Researcher: The target is an Asp23/Gls24 family protein from Actinomycetes: MTTEELAQQVAAAVRAHPAVARLDGGAFGAVATYLPGRRLVGVRIGEGDEPVEVAVVLHADQPIPEVVRALRRDVSRICGGAAVDITVSDLAIPDEA

The starting nanobody, numbered sequentially, is: QVQLVESGGGLVQSGDSLRLSCTASGRTSGILSMGWYRQAPGKRRELVADIVGEDNIKYADSVKGRFTISRDNTKDTVYLQMNSLKPEDTAVYYCNAHVLGALGDYWGKGTQVTVSS

Predicted structure:
Amino acid sequence: MTTEELAQQVAAAVRAHPAVARLDGGAFGAVATYLPGRRLVGVRIGEGDEPVEVAVVLHADQPIPEVVRALRRDVSRICGGAAVDITVSDLAIPDEA
Amino acid sequence: QVQLVESGGGLVQSGDSLRLSCTASGRTSGILSMGWYRQAPGKRRELVADIVGEDNIKYADSVKGRFTISRDNTKDTVYLQMNSLKPEDTAVYYCNAHVLGALGDYWGKGTQVTVSS
């Protein structure tokens, strides 16, 4: 499985979580994967020992520690047990979800 | 909300093969991965094989080349083909399912595999 395919699988799983409003590029747009003709925002597959990075906006009324733990488990499972860094970059107010 | 039922365990001789199967029922549409773990007496439960989707596969080093995991998504079933079995493969084999967004995994009751020398 290529890095591009892996990143797309991670993004799909993260977007599927009901507490996630959207993926986000983090500070300075740094959390991203470059694909042919576009940029996949919110997922960066690390090199070597670097963790997989995911940046998200969560819905405001969610139990954030539990959501982050579930996302970490999902992403780690997809990435073969790799270390995972989840960044919650913002919270979406209820009428934005 | 997901139930897992294993089958295919048994007593075999060293060098033999076995095929385990595990069928998921209940709210299966959210299953991200299915896999197999095993636990020998006095030891921790360890990963044997895991499949995410259809072809994202991981094996424990001790079983690579001998065991093959496969998945039939039309039946919510995962299989473990175990070839060239050794006495050290003796364990209870547990089916595992990881449901997207869940805080914990689902586990079967396990099936005993015993390999005599």
């Amino acid at each position: 499985m290529t890095t591009e395919e892996l990143a797309q699988q991670v993004a799909a799983a993260v977007r599927a979580h009901p507490a996630v409003a959207r993926l986000d590029g983090g500070a300075f747009g740094a959390v991203a994967t470059y694909l042919p003709g576009r940029r996949l925002v919110g997922v960066r597959i690390g090199e070597g020992d670097e963790p997989v990075e995911v940046a998200v906006v969560l819905h405001a009324d969610q139990p954030i520690p539990e959501v982050v733990r579930a996302l970490r488990r999902d992403v780690s499972r997809i990435c073969g047990g790799a270390a995972v860094d989840i960044t919650v970059s913002d919270l979406a107010i209820p009428d934005e979800a | 909300q997901v139930q897992l039922v294993e089958s295919g365990g048994g007593l075999v001789q060293s060098g033999d093969s076995l095929r385990l199967s595990c069928t998921a029922s209940g709210r299966t549409s959210g299953i991200l991965s299915m896999g197999w773990y095993r636990q020998a007496p006095g030891k921790r439960r360890e990963l044997v094989a895991d499949i995410v989707g259809e072809d994202n596969i991981k094996y424990a080093d001790s079983v690579k080349g001998r065991f093959t995991i496969s998945r039939d998504n039309t039946k919510d079933t995962v299989y473990l083909q175990m070839n060239s079995l050794k006495p050290e493969d003796t364990a209870v084999y547990y089916c595992n399912a990881h449901v997207l967004g869940a805080l914990g995994d689902y586990w079967g009751k396990g099936t005993q595999v015993t390999v005599s020398s």

Modeller: All structures and binding effects here are a model's predictions, not measurements.

Researcher: How would you classify the effect of Lys58Arg with Leu103Ile on affinity?

Modeller: Predicted to be strongly detrimental. In the starting nanobody, CDR2's Lys58 lies against target Gly80 and hydrogen-bonds to its backbone, while CDR3's Leu103 rests on target Glu66. Both mutations are conservative, yet no reliable complex emerges, and neither can be blamed individually.

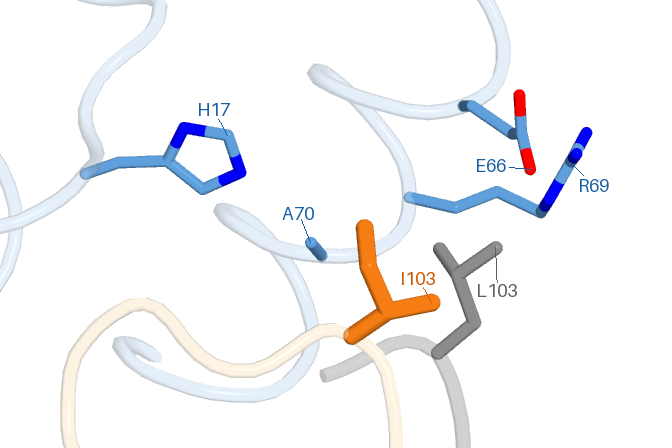
Leu103Ile near target Glu66, Arg69 and Ala70, with the old side chain gray, the new orange and target residues blue. These views use one predicted model apiece and draw its polar contacts as dashes; the description keeps to bonds found in a majority of the models.

Researcher: Would Lys58His alone be worth keeping?

Modeller: No, predicted binding declines sharply, and the pose becomes uncertain. Histidine is shorter and mostly neutral, so it may miss the hydrogen bond lysine makes to target Gly80.

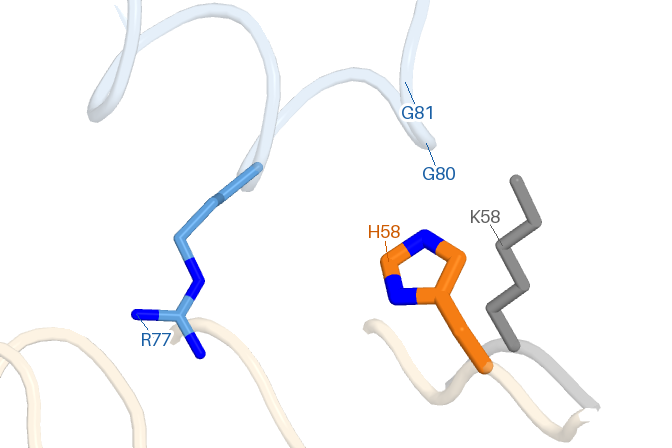
Lys58His near target Arg77, Gly80 and Gly81.

Researcher: What is the expected outcome of Leu32Phe?

Modeller: Probably much diminished binding. Leu32, in CDR1, nestles against Asp74, Arg77 and Ile78 on a target helix. Phenylalanine is also hydrophobic, but the model cannot place this variant, suggesting the ring fits poorly.

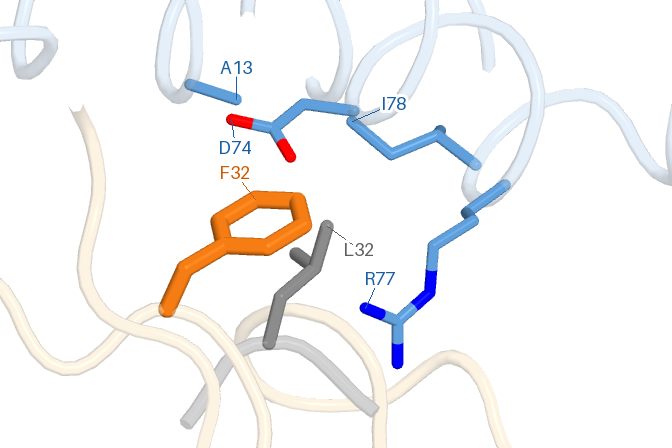
Leu32Phe near target Asp74, Arg77 and Ile78.

Researcher: What does Leu100Phe do to the strength of the complex?

Modeller: It is predicted to weaken it greatly, leaving no dependable pose. CDR3's Leu100 touches both Ala13 and Asp74 of the target, spanning helices where a rigid ring may lack room.

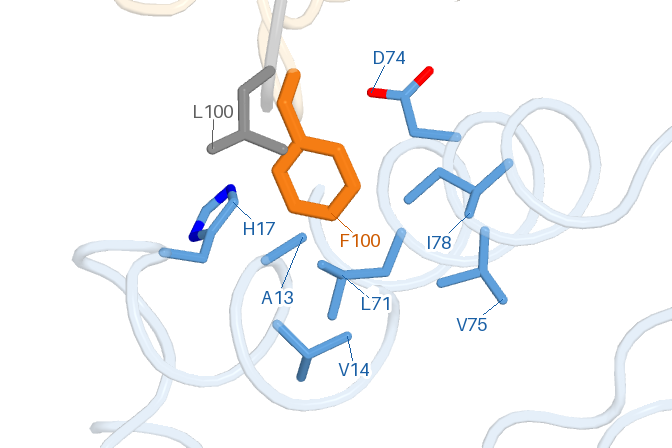
Leu100Phe near target Ala13, His17, Asp74 and Ile78.

Researcher: How would you classify Asn56Gln with Asp105Tyr?

Modeller: Highly detrimental in the prediction, with no settled complex. CDR2's Asn56 touches target Met1 and hydrogen-bonds to Gln9 and the Ile78 backbone; glutamine may overreach. CDR3's Asp105 forms salt bridges with target Arg73 and Arg77, which neutral tyrosine cannot. Either could be responsible.

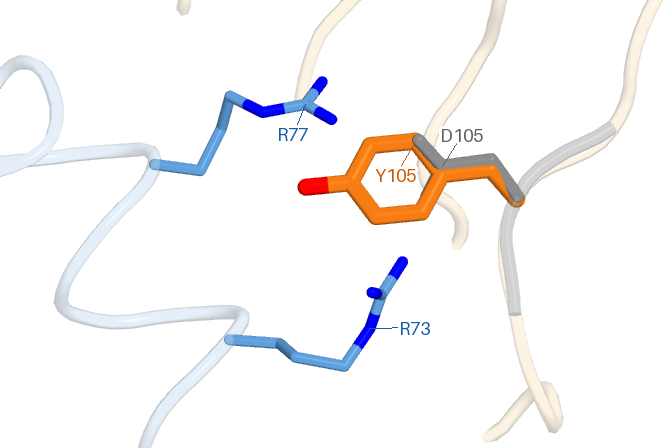
Asp105Tyr, overlaid on the earlier pose, near target Arg73 and Arg77.

Researcher: Would Leu100Lys with Gly104Leu be worth adopting?

Modeller: No, modelled binding falls steeply and the placement is unreliable. Lysine puts charge where leucine meets target Ala13, and the second mutation adds bulk where CDR3's Gly104 just grazes target Arg73. Their effects cannot be separated.

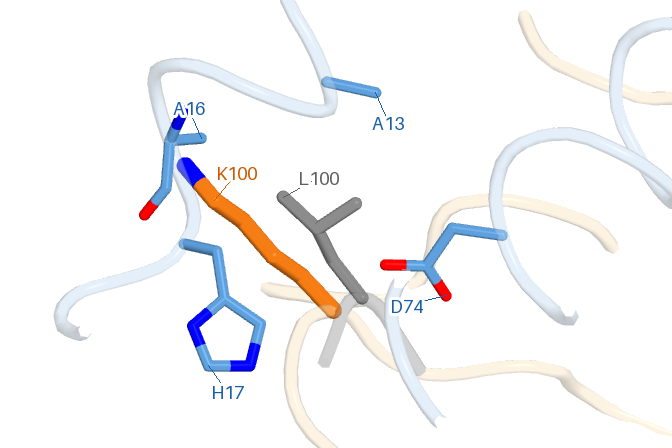
Leu100Lys, overlaid on the earlier pose, near target Ala13, His17 and Asp74.

Researcher: What should we expect from Asp55His?

Modeller: Probably far weaker binding, with no trustworthy pose. CDR2's Asp55 only brushes target Met1, so its contacts do not explain the loss.

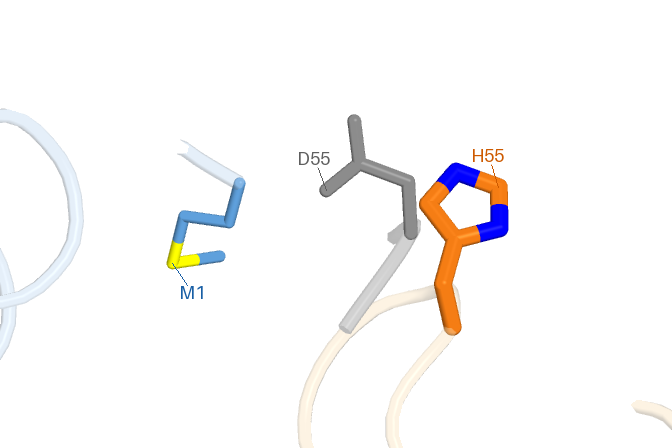
Asp55His near target Met1.

Researcher: What does Ser33Arg do to the complex?

Modeller: It greatly weakens it in the model, which finds no convincing arrangement. CDR1's small Ser33 sits against target Arg77 and hydrogen-bonds to it. An arginine there would plausibly crowd and repel that partner.

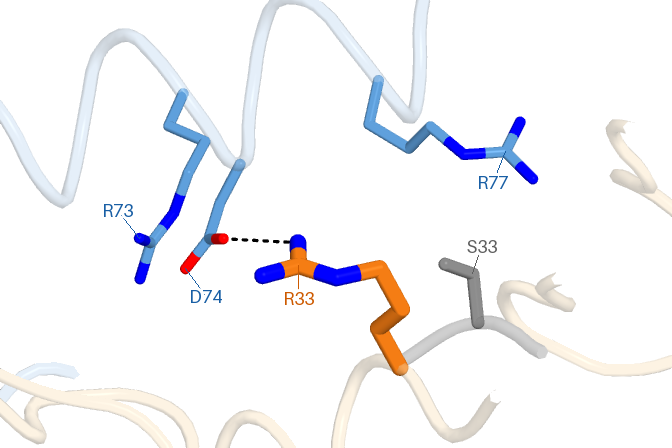
Ser33Arg near target Arg73, Asp74 and Arg77.

Researcher: Is Lys58Glu with Leu100Arg enhancing, neutral or detrimental?

Modeller: Severely detrimental, by prediction, and the pose is unresolved. Glutamate cannot donate lysine's hydrogen bond to target Gly80, and arginine replaces leucine's compact contact with target Ala13 and Asp74. Either may matter, though every replacement so far at 100 is longer or bulkier than leucine.

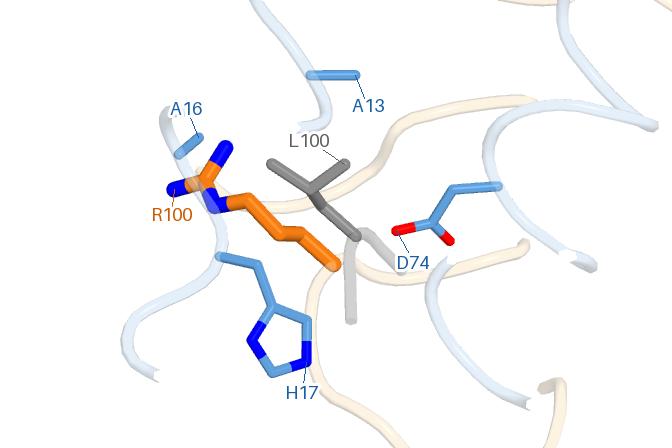
Leu100Arg, overlaid on the earlier pose, near target Ala13, His17 and Asp74.

Researcher: Would Gly53Leu with Leu103Ile be worth keeping?

Modeller: No, expected binding drops heavily, without a credible complex. CDR2's Gly53 has no steady target contact, but leucine could strain its loop. Isoleucine branches nearer the backbone and could disturb the contact with target Glu66. Neither is tested alone.

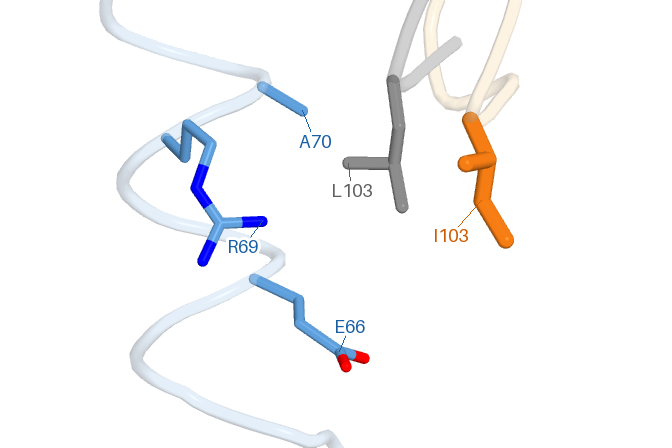
Leu103Ile near target Glu66, Arg69 and Ala70.

Researcher: What is the expected outcome of Gly104Arg?

Modeller: Probably much improved binding, and this variant replaces the starting design as the current lead. Like glycine, the arginine only skims target Arg73, so contacts do not explain the gain. Replacing a flexible glycine might steady CDR3.

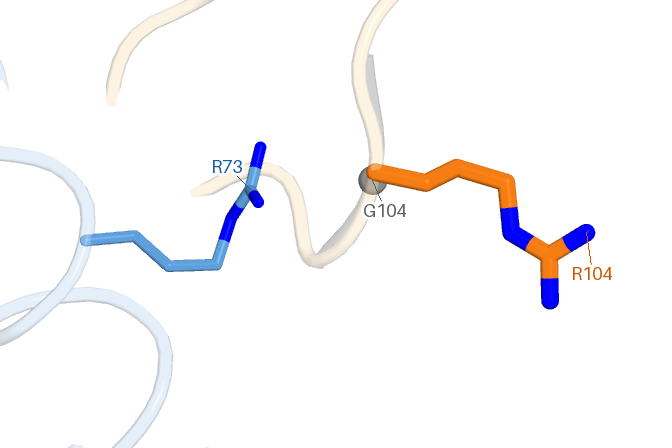
Gly104Arg near target Arg73.

Researcher: What do Gly53Leu and Gly101Asn together do to that complex?

Modeller: They are predicted to weaken it substantially. Gly53 hardly touches target Gln9, whereas leucine presses against Gln9 and Ile78. In CDR3, Asn101 keeps glycine's backbone hydrogen bond to target Asp74 and adds contact with His17. However, the binder's Asn56 loses its hydrogen bond to Gln9. The added contacts may come at the cost of a better polar fit.

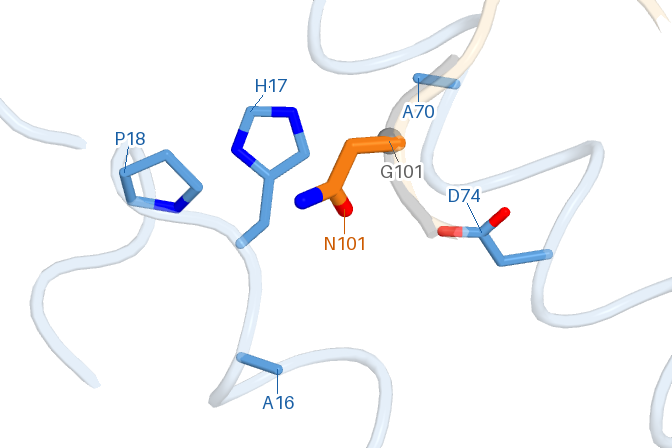
Gly101Asn near target His17, Ala70 and Asp74.

Researcher: How would you classify Leu32Asn?

Modeller: Very detrimental in the model, with no stable placement. In the current lead, Leu32 rests against target Asp74 and Ile78. Asparagine is similar in size but polar, presumably a poor partner for Ile78.

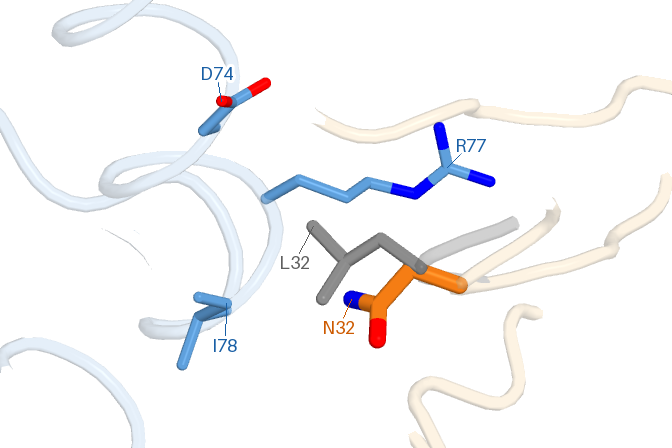
Leu32Asn near target Asp74, Arg77 and Ile78.

Researcher: Would Leu32Tyr be worth adopting?

Modeller: No, predicted binding declines steeply and the pose is again doubtful. As with phenylalanine, a flat ring may not reproduce leucine's fit against target Asp74 and Ile78.

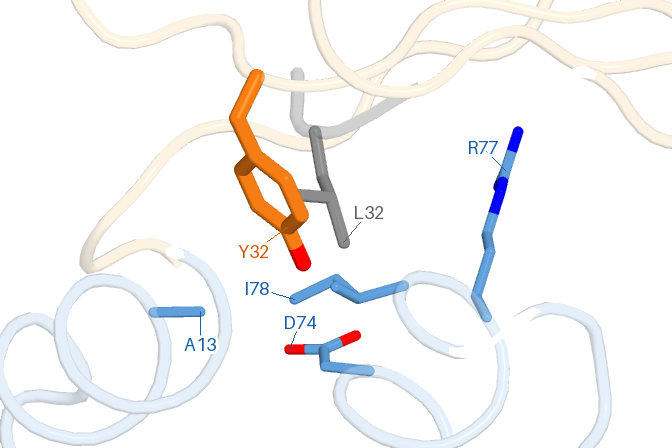
Leu32Tyr near target Ala13, Asp74, Arg77 and Ile78.

Researcher: What should we expect from Gly53Ser with Lys58His?

Modeller: Probably improved binding, and both join Arg104 in the current lead. Ser53, like glycine, only brushes target Gln9. His58 stays against target Gly80 without the hydrogen bond, and the binder's Val52 loses contact with target Arg77, so contacts do not explain the gain.

Lys58His alone fares badly in the starting design. Ser53 or Arg104 may change what that position tolerates, but neither new mutation can take sole credit.

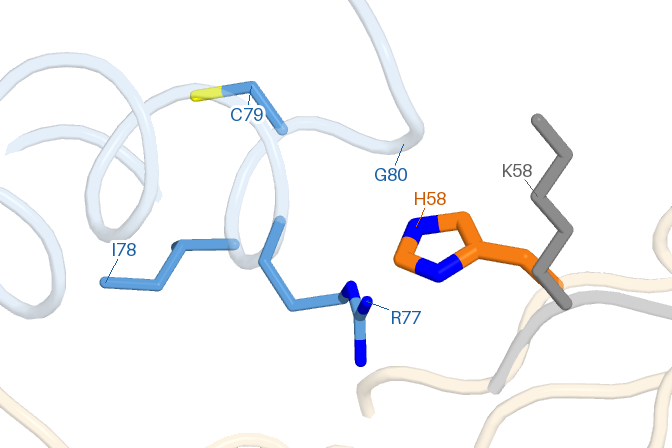
Lys58His near target Arg77, Ile78 and Gly80.

Researcher: What does Asp105Glu do to the strength of the complex?

Modeller: It is predicted to weaken it severely, leaving the pose undetermined. Glutamate keeps the charge but is longer, so the salt bridges with target Arg73 and Arg77 seem to need aspartate's exact reach.

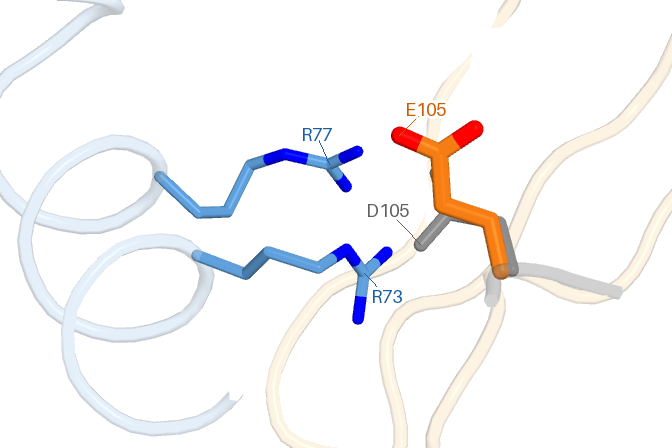
Asp105Glu, overlaid on the earlier pose, near target Arg73 and Arg77.

Researcher: How would you classify Leu32His?

Modeller: Strongly detrimental, as modelled, with no reliable arrangement. Histidine brings both a ring and polarity to leucine's spot against target Asp74, Arg77 and Ile78. Together, the variants at 32 suggest that shape and hydrophobicity both matter.

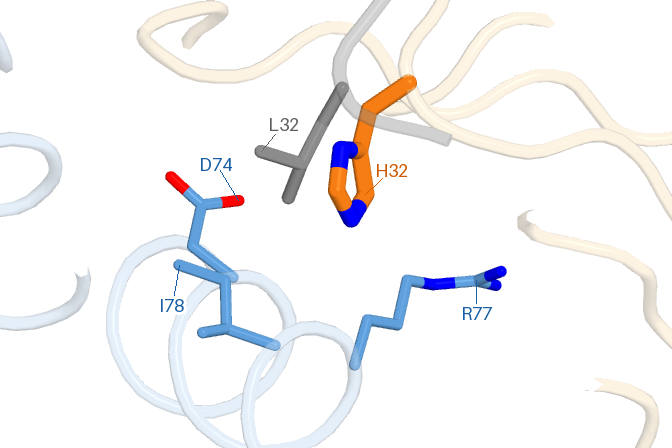
Leu32His near target Asp74, Arg77 and Ile78.

Researcher: Would Arg104Gly be worth keeping?

Modeller: No, predicted binding declines, so Arg104 stays. Both residues merely graze target Arg73. The reversal supports a benefit from arginine even with Ser53 and His58 present, perhaps an indirect one.

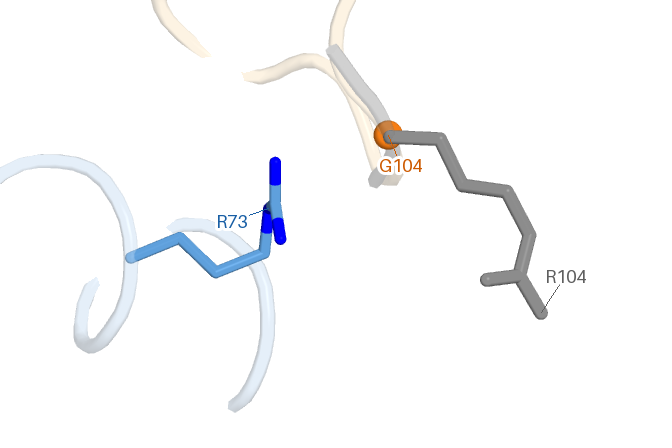
Arg104Gly near target Arg73.

Researcher: Which design is best overall?

Modeller: The one carrying Gly53Ser, Lys58His and Gly104Arg. It has a confidently modelled interface and is predicted to bind far better than the start: QVQLVESGGGLVQSGDSLRLSCTASGRTSGILSMGWYRQAPGKRRELVADIVSEDNIHYADSVKGRFTISRDNTKDTVYLQMNSLKPEDTAVYYCNAHVLGALRDYWGKGTQVTVSS

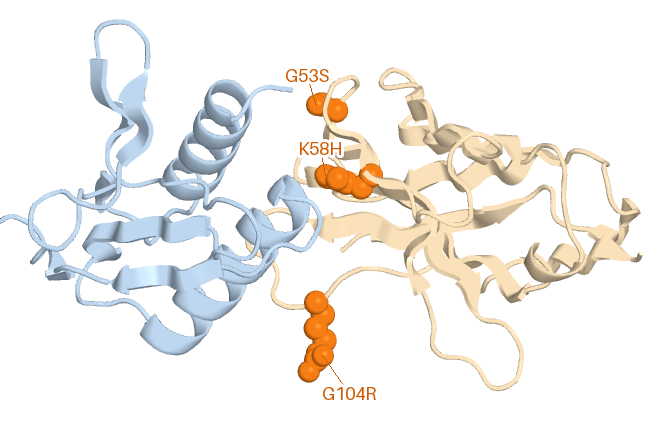
The final complex, with the target pale blue, the binder pale orange and side chains that differ from the start as orange spheres.

Researcher: What does this target want from a binder?

Modeller: The predictions favor a close polar fit around target Arg73, Asp74 and Arg77. On the binder, Asp105 pairs with both arginines and Asp50 with Arg77, which also hydrogen-bonds to Ser33 and Asn96. His98 and the Gly101 backbone bond to Asp74, and the Ala102 backbone to Arg73.

Around that core, they favor aliphatic binder side chains: Leu32 and Val52 against target Ile78, Leu100 against Ala13, and Leu103 along Glu66, Arg69 and Ala70. At the edge, the binder's Asn56 bonds to target Gln9 and the Ile78 backbone. Arginine is favored over glycine at 104, with Ser53 and His58 as a pair alongside it.

They argue against rings or polar residues at 32, an aromatic ring at 100, arginine at 33, histidine at 55 and a longer acid at 105. Leucine at 53 and isoleucine at 103 are also suspect, though each appears only alongside other mutations.